How does a binder grip a surface that water already suits so well? The site considered here, on the manganese transport regulator from Bacillales, is made of helices and loops rich in charged and polar side chains, with a few hydrophobic ones among them. Every polar group that a binder covers gives up hydrogen bonds to water, and the interface has to repay that cost.

The target sequence is: MVISANKEKYLIEIYSNQDNEGYTRVSDLAKSLQVSVPSVSKMAKKLKDEELIEFQRYKMIKLTEKGEEVCKHLLENRHVLVQFLRYIGVDEDKVENEVKSIENTFSRDVIHLIDRFLKNTSME

The binder is a nanobody, which starts as: EVQLVESGGGLVQPGRSLTLSCAASNSRVETALMGWYRQAPGKQRELVAAIELEFTYYADSVKGRFTISRDNAKNSIYLQMNSLRPEDTALYYCARLSFVHPSVYVVWGQGTQVTVSS

Co-folded model of the target and the binder:
Amino acid sequence: MVISANKEKYLIEIYSNQDNEGYTRVSDLAKSLQVSVPSVSKMAKKLKDEELIEFQRYKMIKLTEKGEEVCKHLLENRHVLVQFLRYIGVDEDKVENEVKSIENTFSRDVIHLIDRFLKNTSME
Amino acid sequence: EVQLVESGGGLVQPGRSLTLSCAASNSRVETALMGWYRQAPGKQRELVAAIELEFTYYADSVKGRFTISRDNAKNSIYLQMNSLRPEDTALYYCARLSFVHPSVYVVWGQGTQVTVSS
Repeated sequence: MVISANKEKYLIEIYSNQDNEGYTRVSDLAKSLQVSVPSVSKMAKKLKDEELIEFQRYKMIKLTEKGEEVCKHLLENRHVLVQFLRYIGVDEDKVENEVKSIENTFSRDVIHLIDRFLKNTSME
Repeated sequence: EVQLVESGGGLVQPGRSLTLSCAASNSRVETALMGWYRQAPGKQRELVAAIELEFTYYADSVKGRFTISRDNAKNSIYLQMNSLRPEDTALYYCARLSFVHPSVYVVWGQGTQVTVSS
């Protein structure tokens, strides 16, 4: 599945900002993304059209099962890339920016191969 | 509104253990990037440990001594601190981090004091 970097950014923030009942407030998203509420609503409509979220209330968002799976894969892939950059010696203060630069360019298969590489070097 | 409440700090002797707790409101710890930071007098706040999904991170200074964990049913995270040293003395903060803007948007608790002294 190919998802634009902007959509991925929104999906990850929706996932991370869930309240105890699994809802994310549009206003909280706008704050954390540093965008306007209308911009959040516009992107939310696109994500709903792709069946990744539900609009259950005017100001509340909930991920679908499909949306949660996408978020989990994105986060797992990000963690593999973080581990890889640390392994090859990227400074901790640069790791975040470097991950953002590359996280959308590698296929799932390449990320999996990187993960296998990392596990094989752990002195098993 | 997200609220994080830390507890479990105190005065302990070197070599002893403490467990810090952080209860979250209006934020699912299960899906969040959660962490413990600490700030010693005169120093900058530093990341001690973090947890997201099954992944954990530890600062080099605490590896092997500290363990972060999560209890989804209680919507809480914990920091088990073993073999405490005087240099672990600090105000410890629970935090929820943002992946998009981790240096710009962080939700903080009020902190719980840990003092390691003879």

All structures and binding effects described here are predicted by computation, and none is measured in a laboratory. Residues are numbered sequentially along each chain, without an antibody numbering scheme. The nanobody's binding loops are CDR1, CDR2 and CDR3, and each mutant is compared with its parent, the best design up to that point.

## L53V

What happens when L53V shortens a CDR2 side chain by one carbon? The mutant ranks far worse. In the parent, L53 rests against target L75, whereas with valine the nanobody cannot be placed reliably. Valine is also hydrophobic, but it branches closer to the backbone and probably lacks the reach for this contact.

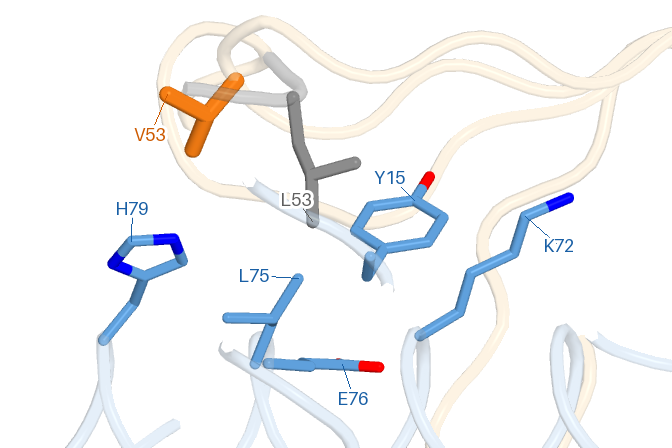
L53V, with the old side chain in gray, the new one in orange, and target Y15, K72, L75, E76 and H79 in blue. Here and below, any dashes link polar atoms that lie close in one sampled model; the text counts only contacts that most of the models share.

## R28K

Can one positive residue stand in for another in CDR1, as in R28K? Predicted affinity is lower. The parent's R28 forms a salt bridge with target E68, lies along the target loop from Q18 to N20, and hydrogen-bonds to Q18 through both backbone and side chain. The mutant has no dependable binding geometry. Charge alone seems insufficient, perhaps because lysine lacks arginine's flat array of hydrogen-bond donors.

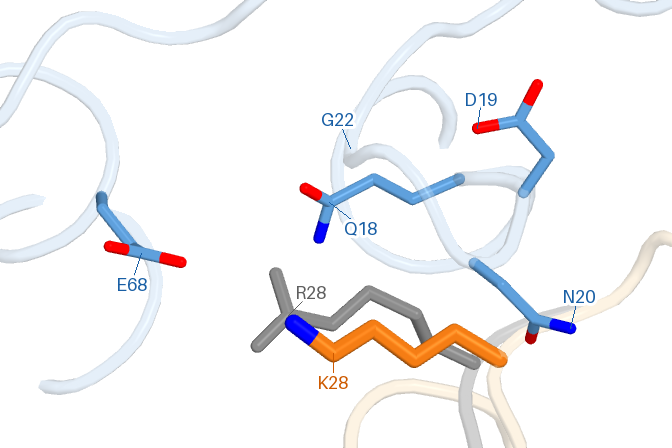
R28K beside target Q18, D19, N20 and E68.

## R28E

And if R28E reverses the charge there? This mutant ranks far below the parent, and no trustworthy complex emerges. Glutamate would face target E68 and D19 with their own charge, so repulsion probably replaces the salt bridge. That fits a heavier penalty than the one for lysine.

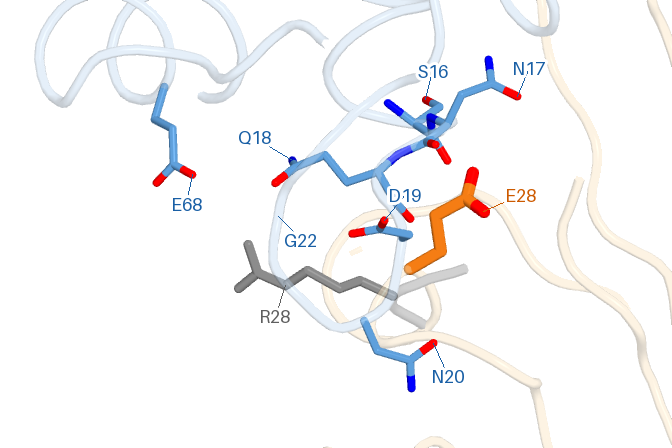
R28E laid onto the parent's pose, near target Q18, D19, N20 and E68.

## N26G/S27F

How does CDR1 respond to N26G/S27F, which removes one side chain and enlarges the next? The pair ranks worse. Both original residues make backbone hydrogen bonds with target N20, and the mutant's placement is uncertain. Backbone bonds depend on loop shape, which either mutation could disturb, so this result cannot single one out.

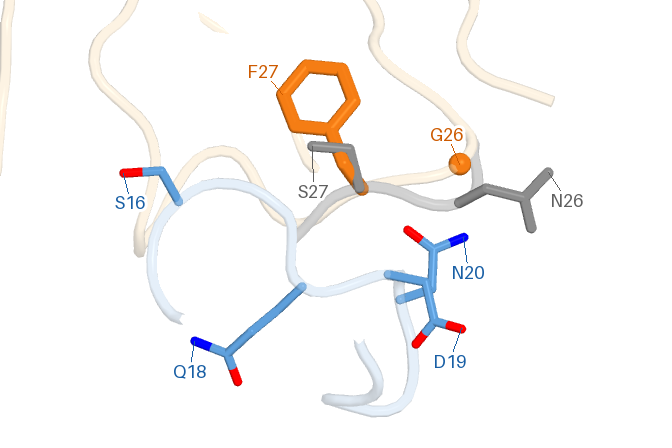
N26G/S27F with target S16, Q18, D19 and N20.

## F99E

What does F99E, an acid in place of a CDR3 ring, do? Predicted affinity is far lower. The parent's F99 lies against target L75 and R78, while the mutant finds no convincing fit. Although target R78 might look like a partner for glutamate, target E13 is also close, and burying a negative charge here is probably costly.

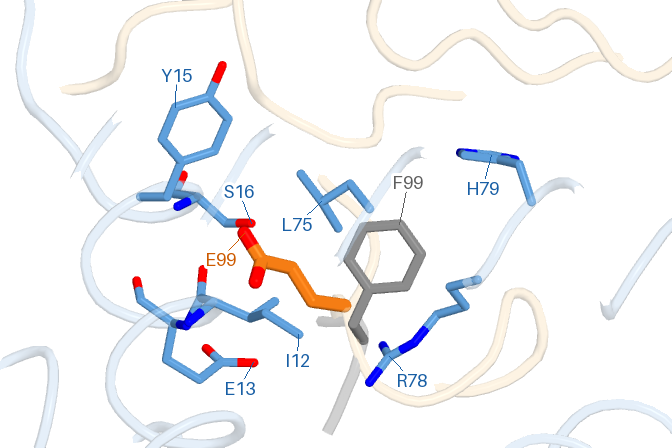
F99E superimposed on the parent's pose, among target I12, E13, L75 and R78.

## T31S

Does the methyl group that T31S removes from CDR1 matter? The ranking is about the same, so the parent keeps threonine. Serine still touches target Y15 and hydrogen-bonds to its backbone, and it adds a bond to target Q18. The hydroxyl shared by both residues appears to be the useful part.

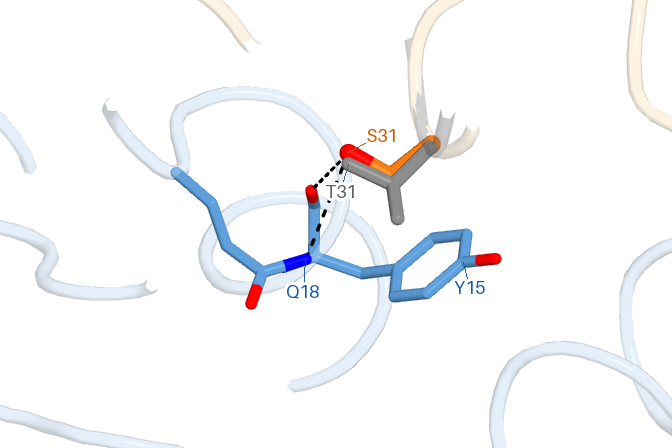
T31S next to target Y15 and Q18.

## S27G

What follows when S27G strips a small side chain from CDR1? The design ranks far worse, with no reliable docked arrangement. The parent's S27 bonds to target N20 through its backbone, which glycine could do in principle. Glycine, however, allows many more backbone conformations, and it may loosen the loop that presents the binder's R28.

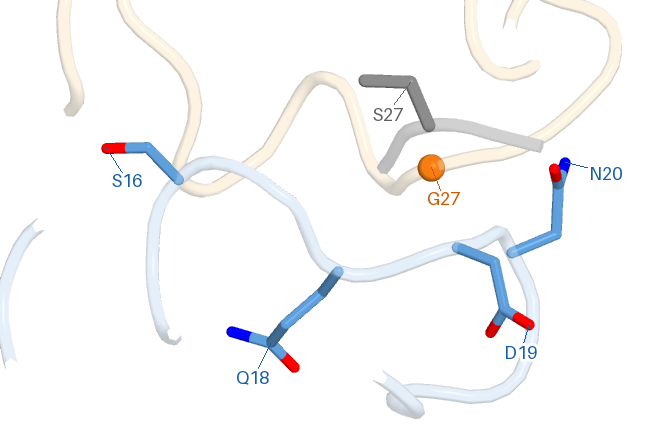
S27G laid onto the parent's pose, beside target S16, Q18, D19 and N20.

## S103E

How does an added negative charge in CDR3, S103E, fare? It ranks better, and this mutant becomes the parent. Neither serine nor glutamate keeps a lasting contact with the target, so direct contacts do not explain the gain. Elsewhere, binder R28 gains a hydrogen bond to the backbone of target N20, and binder S98 gains bonds to the backbone and side chain of target S32. The effect may come indirectly, through how the loops sit.

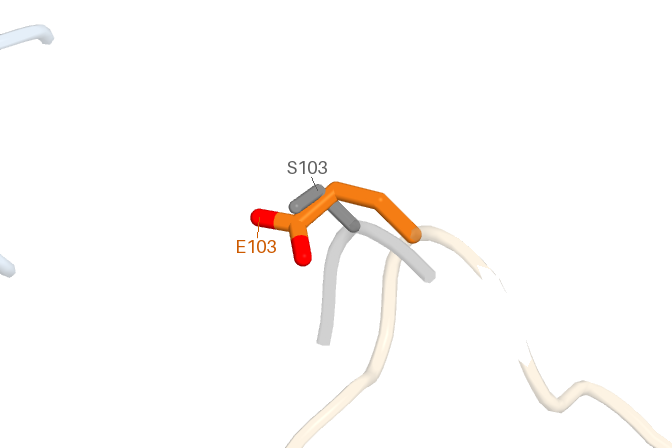
S103E, with no target residue close enough to be drawn.

## F55Y/V100Y

What comes of placing tyrosines in CDR2 and CDR3 with F55Y/V100Y? Predicted affinity is higher, and both join S103E in the parent. Y55 keeps the old ring's contact with target H79 but loses that with E76. Y100 retains valine's packing against target K9 and E13, gives up L33, and hydrogen-bonds to R78 and E103, while its backbone bond moves from target E13 to K100. Binder R28 loses its bond to the target N20 backbone.

A long ring tipped with a hydroxyl plausibly suits these charged surroundings, since it can both pack and bond. The mutations arrive together, though, so neither can take sole credit.

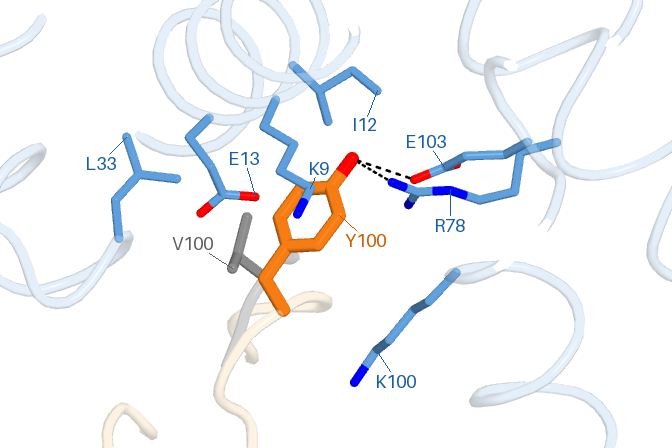
V100Y among target K9, E13, L33, R78, K100 and E103.

## S27F/H101N

What if S27F/H101N adds a ring to CDR1 and takes one from CDR3? Predicted affinity is essentially unchanged, and neither mutation is kept. F27 preserves the backbone bond to target N20. N101 still touches target Q34, but trades histidine's contacts with target L33 for a bond to the S32 backbone. Phenylalanine thus seems acceptable at binder position 27, which casts suspicion on N26G in the earlier pair.

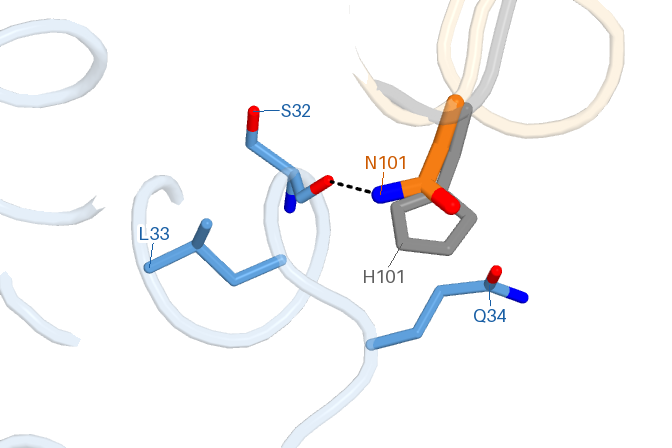
H101N alongside target S32, L33 and Q34.

## R96K/Y105R

Does R96K/Y105R, which makes CDR3 more positive, shift the ranking? It comes out about level, and the parent stays. K96 keeps the hydrogen bond to target N17 but no longer packs against it. R105 also bonds to N17, and it stays against target S32 while leaving K31. Elsewhere, binder Y57 gains contact with target E92, binder V104 loses target Q34, and binder E54 nears the like-charged target E76. Gains and losses may simply cancel.

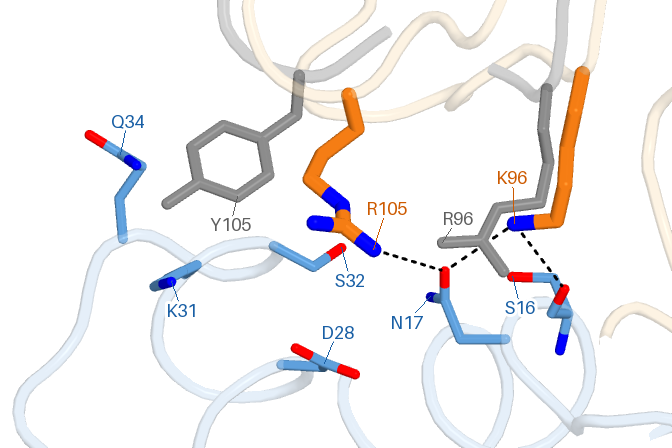
R96K/Y105R with target N17, K31, S32 and Q34.

## Y100H

How does a smaller polar ring serve in CDR3, with Y100H? The mutant ranks worse. Histidine packs against target K9, I12 and E13 and bonds to E13, but tyrosine's bonds to target R78, K100 and E103 are gone. Binder E52 also loses its bond to target H79. This single change supports a role for Y100 itself, probably because it is long enough to span both sets of target residues.

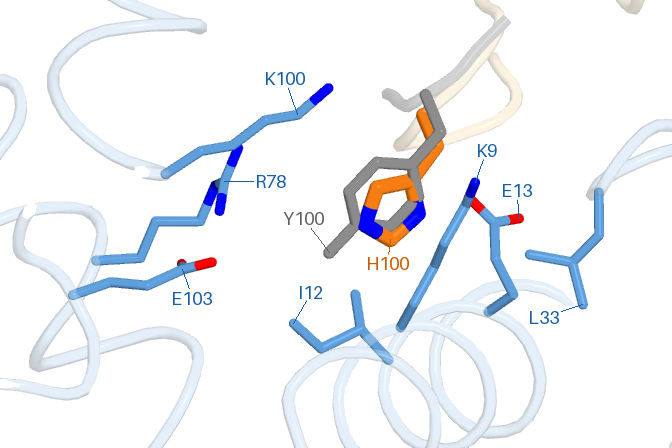
Y100H surrounded by target K9, I12, E13, R78, K100 and E103.

## A32K/F99H

What is the effect of A32K/F99H, which brings polar side chains into CDR1 and CDR3? Predicted affinity falls. Binder A32 only grazes target S16, whereas K32 packs against S16 and N17 and bonds to the backbones of S16 and Q18. H99 keeps target R78, exchanges E96 and K100 for I12 and L75, and bonds to E13.

Meanwhile, binder N26 loses its bond to target N20, and R28 loses both of its bonds to target Q18. New contacts may be displacing more valuable ones, although the loss cannot be assigned to either mutation.

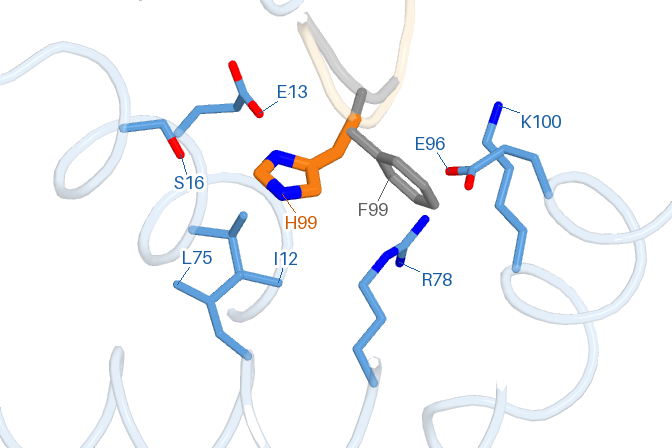
F99H among target I12, E13, L75, R78, E96 and K100.

## L53G/Y100H

Where does L53G/Y100H, which alters CDR2 and CDR3 together, land? It ranks far worse, and the complex cannot be modelled with confidence. In this parent, L53 sits against target Y15 and L75, and Y100 bonds to target R78 and E103. Y100H alone costs less, so removing the leucine probably adds to the damage, in keeping with L53V.

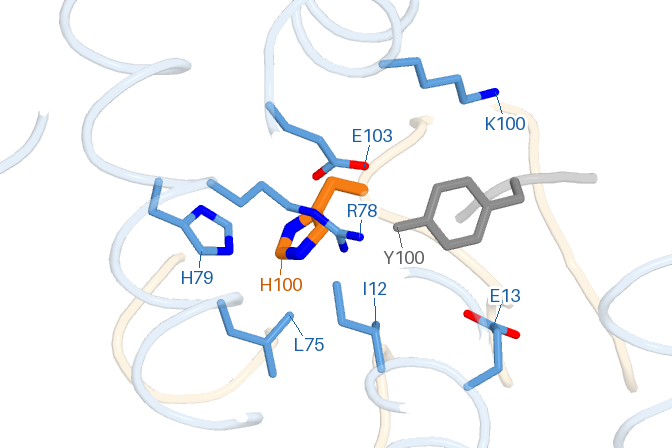
Y100H laid onto the parent's pose, near target E13, R78, K100 and E103.

## S27R

What does S27R, a long positive side chain in CDR1, bring? The ranking hardly moves, and serine stays. R27 forms a salt bridge with target D28, but it also approaches the positive target R25, and binder residues 26 and 27 both lose their backbone bonds to target N20. Those costs plausibly offset the new salt bridge.

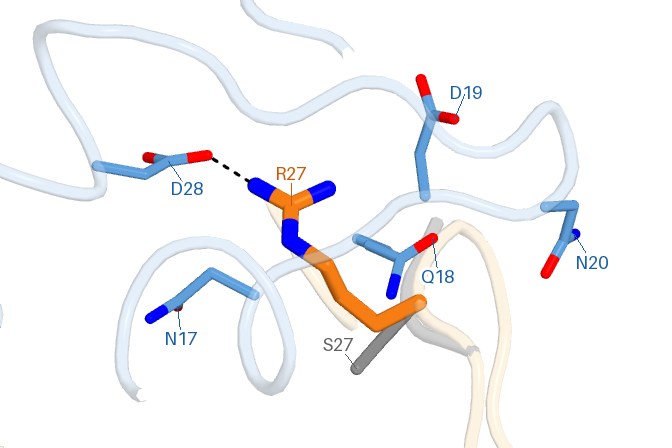
S27R with target N17, Q18, D19, N20 and D28.

## F99E in the current parent

Does F99E behave differently now that CDR3 carries Y100 and E103? Once again, predicted affinity is far lower. Here F99 lies against target R78, E96 and K100 and makes a backbone bond to K100, while the mutant has no credible placement. The same result in two backgrounds suggests that this spot, near target E13 and E96, is a poor home for an acid.

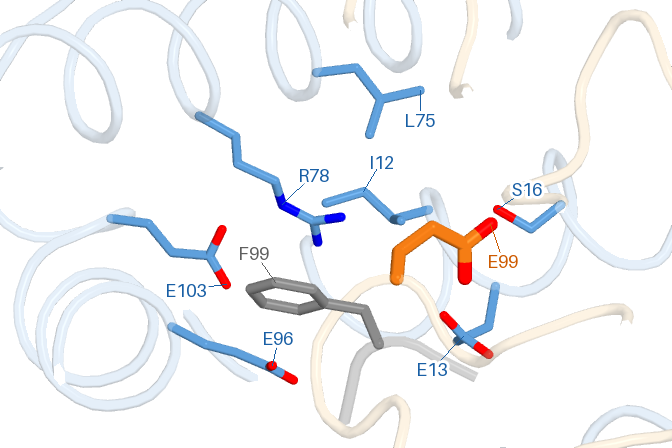
F99E superimposed on the parent's pose, near target E13, R78, E96 and E103.

## F99G

What if F99G removes that side chain altogether? The mutant ranks about the same, and the parent is retained. The ring's packing disappears, but the glycine backbone hydrogen-bonds to target E13, S16 and R78. Binder Y100 and P102 take over contact with target K100 and E96 respectively, while H101 loses some of its contacts. The ring is apparently dispensable, which points to the added charge as the trouble with glutamate.

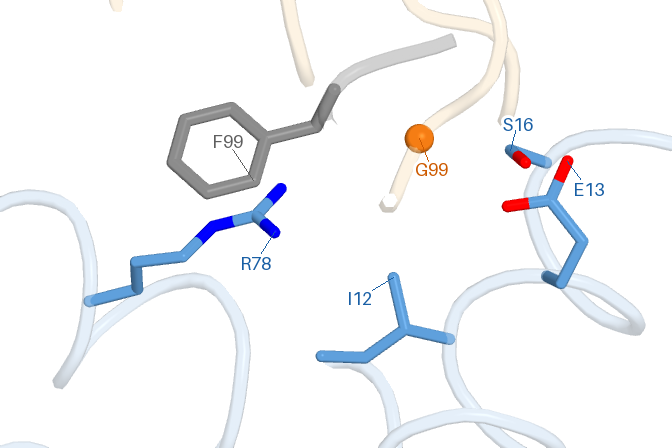
F99G, with the parent laid onto the mutant's pose, beside target I12, E13, S16 and R78.

## F99P

How does proline fare at the same CDR3 position, in F99P? It ranks better and is carried forward. In place of phenylalanine's contacts with target R78, E96 and K100, P99 nestles against target I12, E13 and S16 and makes a backbone bond to R78. Binder T31 also gains a bond to target Q18. Proline may allow the close approach seen with glycine while adding a compact packing surface and stiffening the loop.

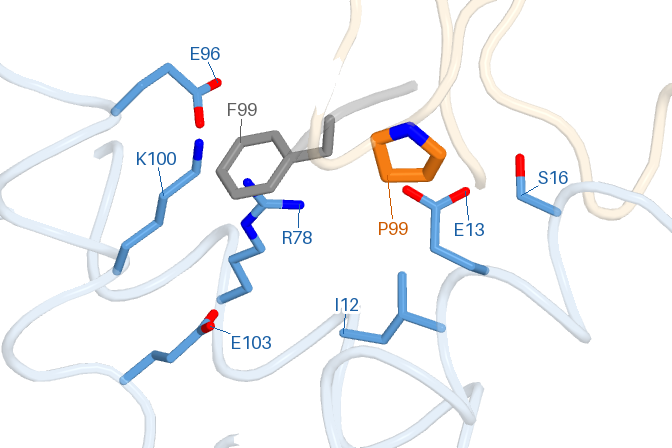
F99P among target I12, E13, S16, R78, E96 and K100.

## What the predictions favor

The best design carries F55Y/F99P/V100Y/S103E. It ranks far better than the start, and its interface is predicted with confidence.

Its sequence is: EVQLVESGGGLVQPGRSLTLSCAASNSRVETALMGWYRQAPGKQRELVAAIELEYTYYADSVKGRFTISRDNAKNSIYLQMNSLRPEDTALYYCARLSPYHPEVYVVWGQGTQVTVSS

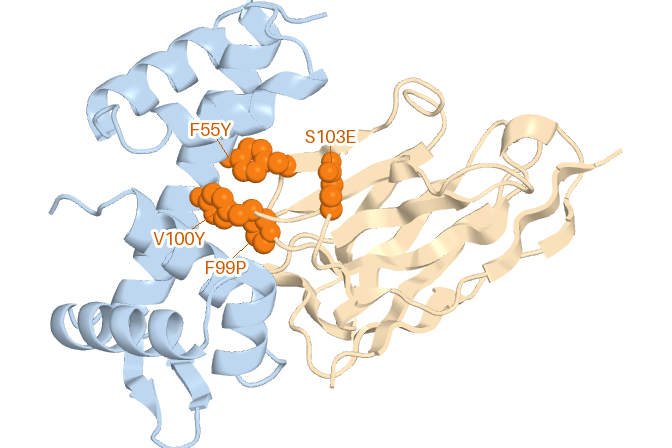
The whole final complex, with the target in pale blue, the binder in pale orange, and the side chains that differ from the start as orange spheres.

In CDR1, the predictions favor arginine at 28 to engage target Q18 and E68, along with a small hydroxyl side chain at 31 against target Y15. Binder position 27 accepts quite different side chains, but not glycine. In CDR2, they favor leucine at 53 to reach target Y15 and L75, while E52 and an aromatic ring at 55 meet target H79.

In CDR3, they favor proline at 99, tucked against target I12, E13 and S16, and tyrosine at 100, stretching from target K9 and E13 to E103. Glutamate at the binder's own position 103 raises predicted affinity without a steady contact. The changes to avoid are acids at 28 or 99, lysine at 28, a shortened side chain at 53, histidine at 100, and mutations likely to loosen CDR1 where it meets the target loop from Q18 to N20.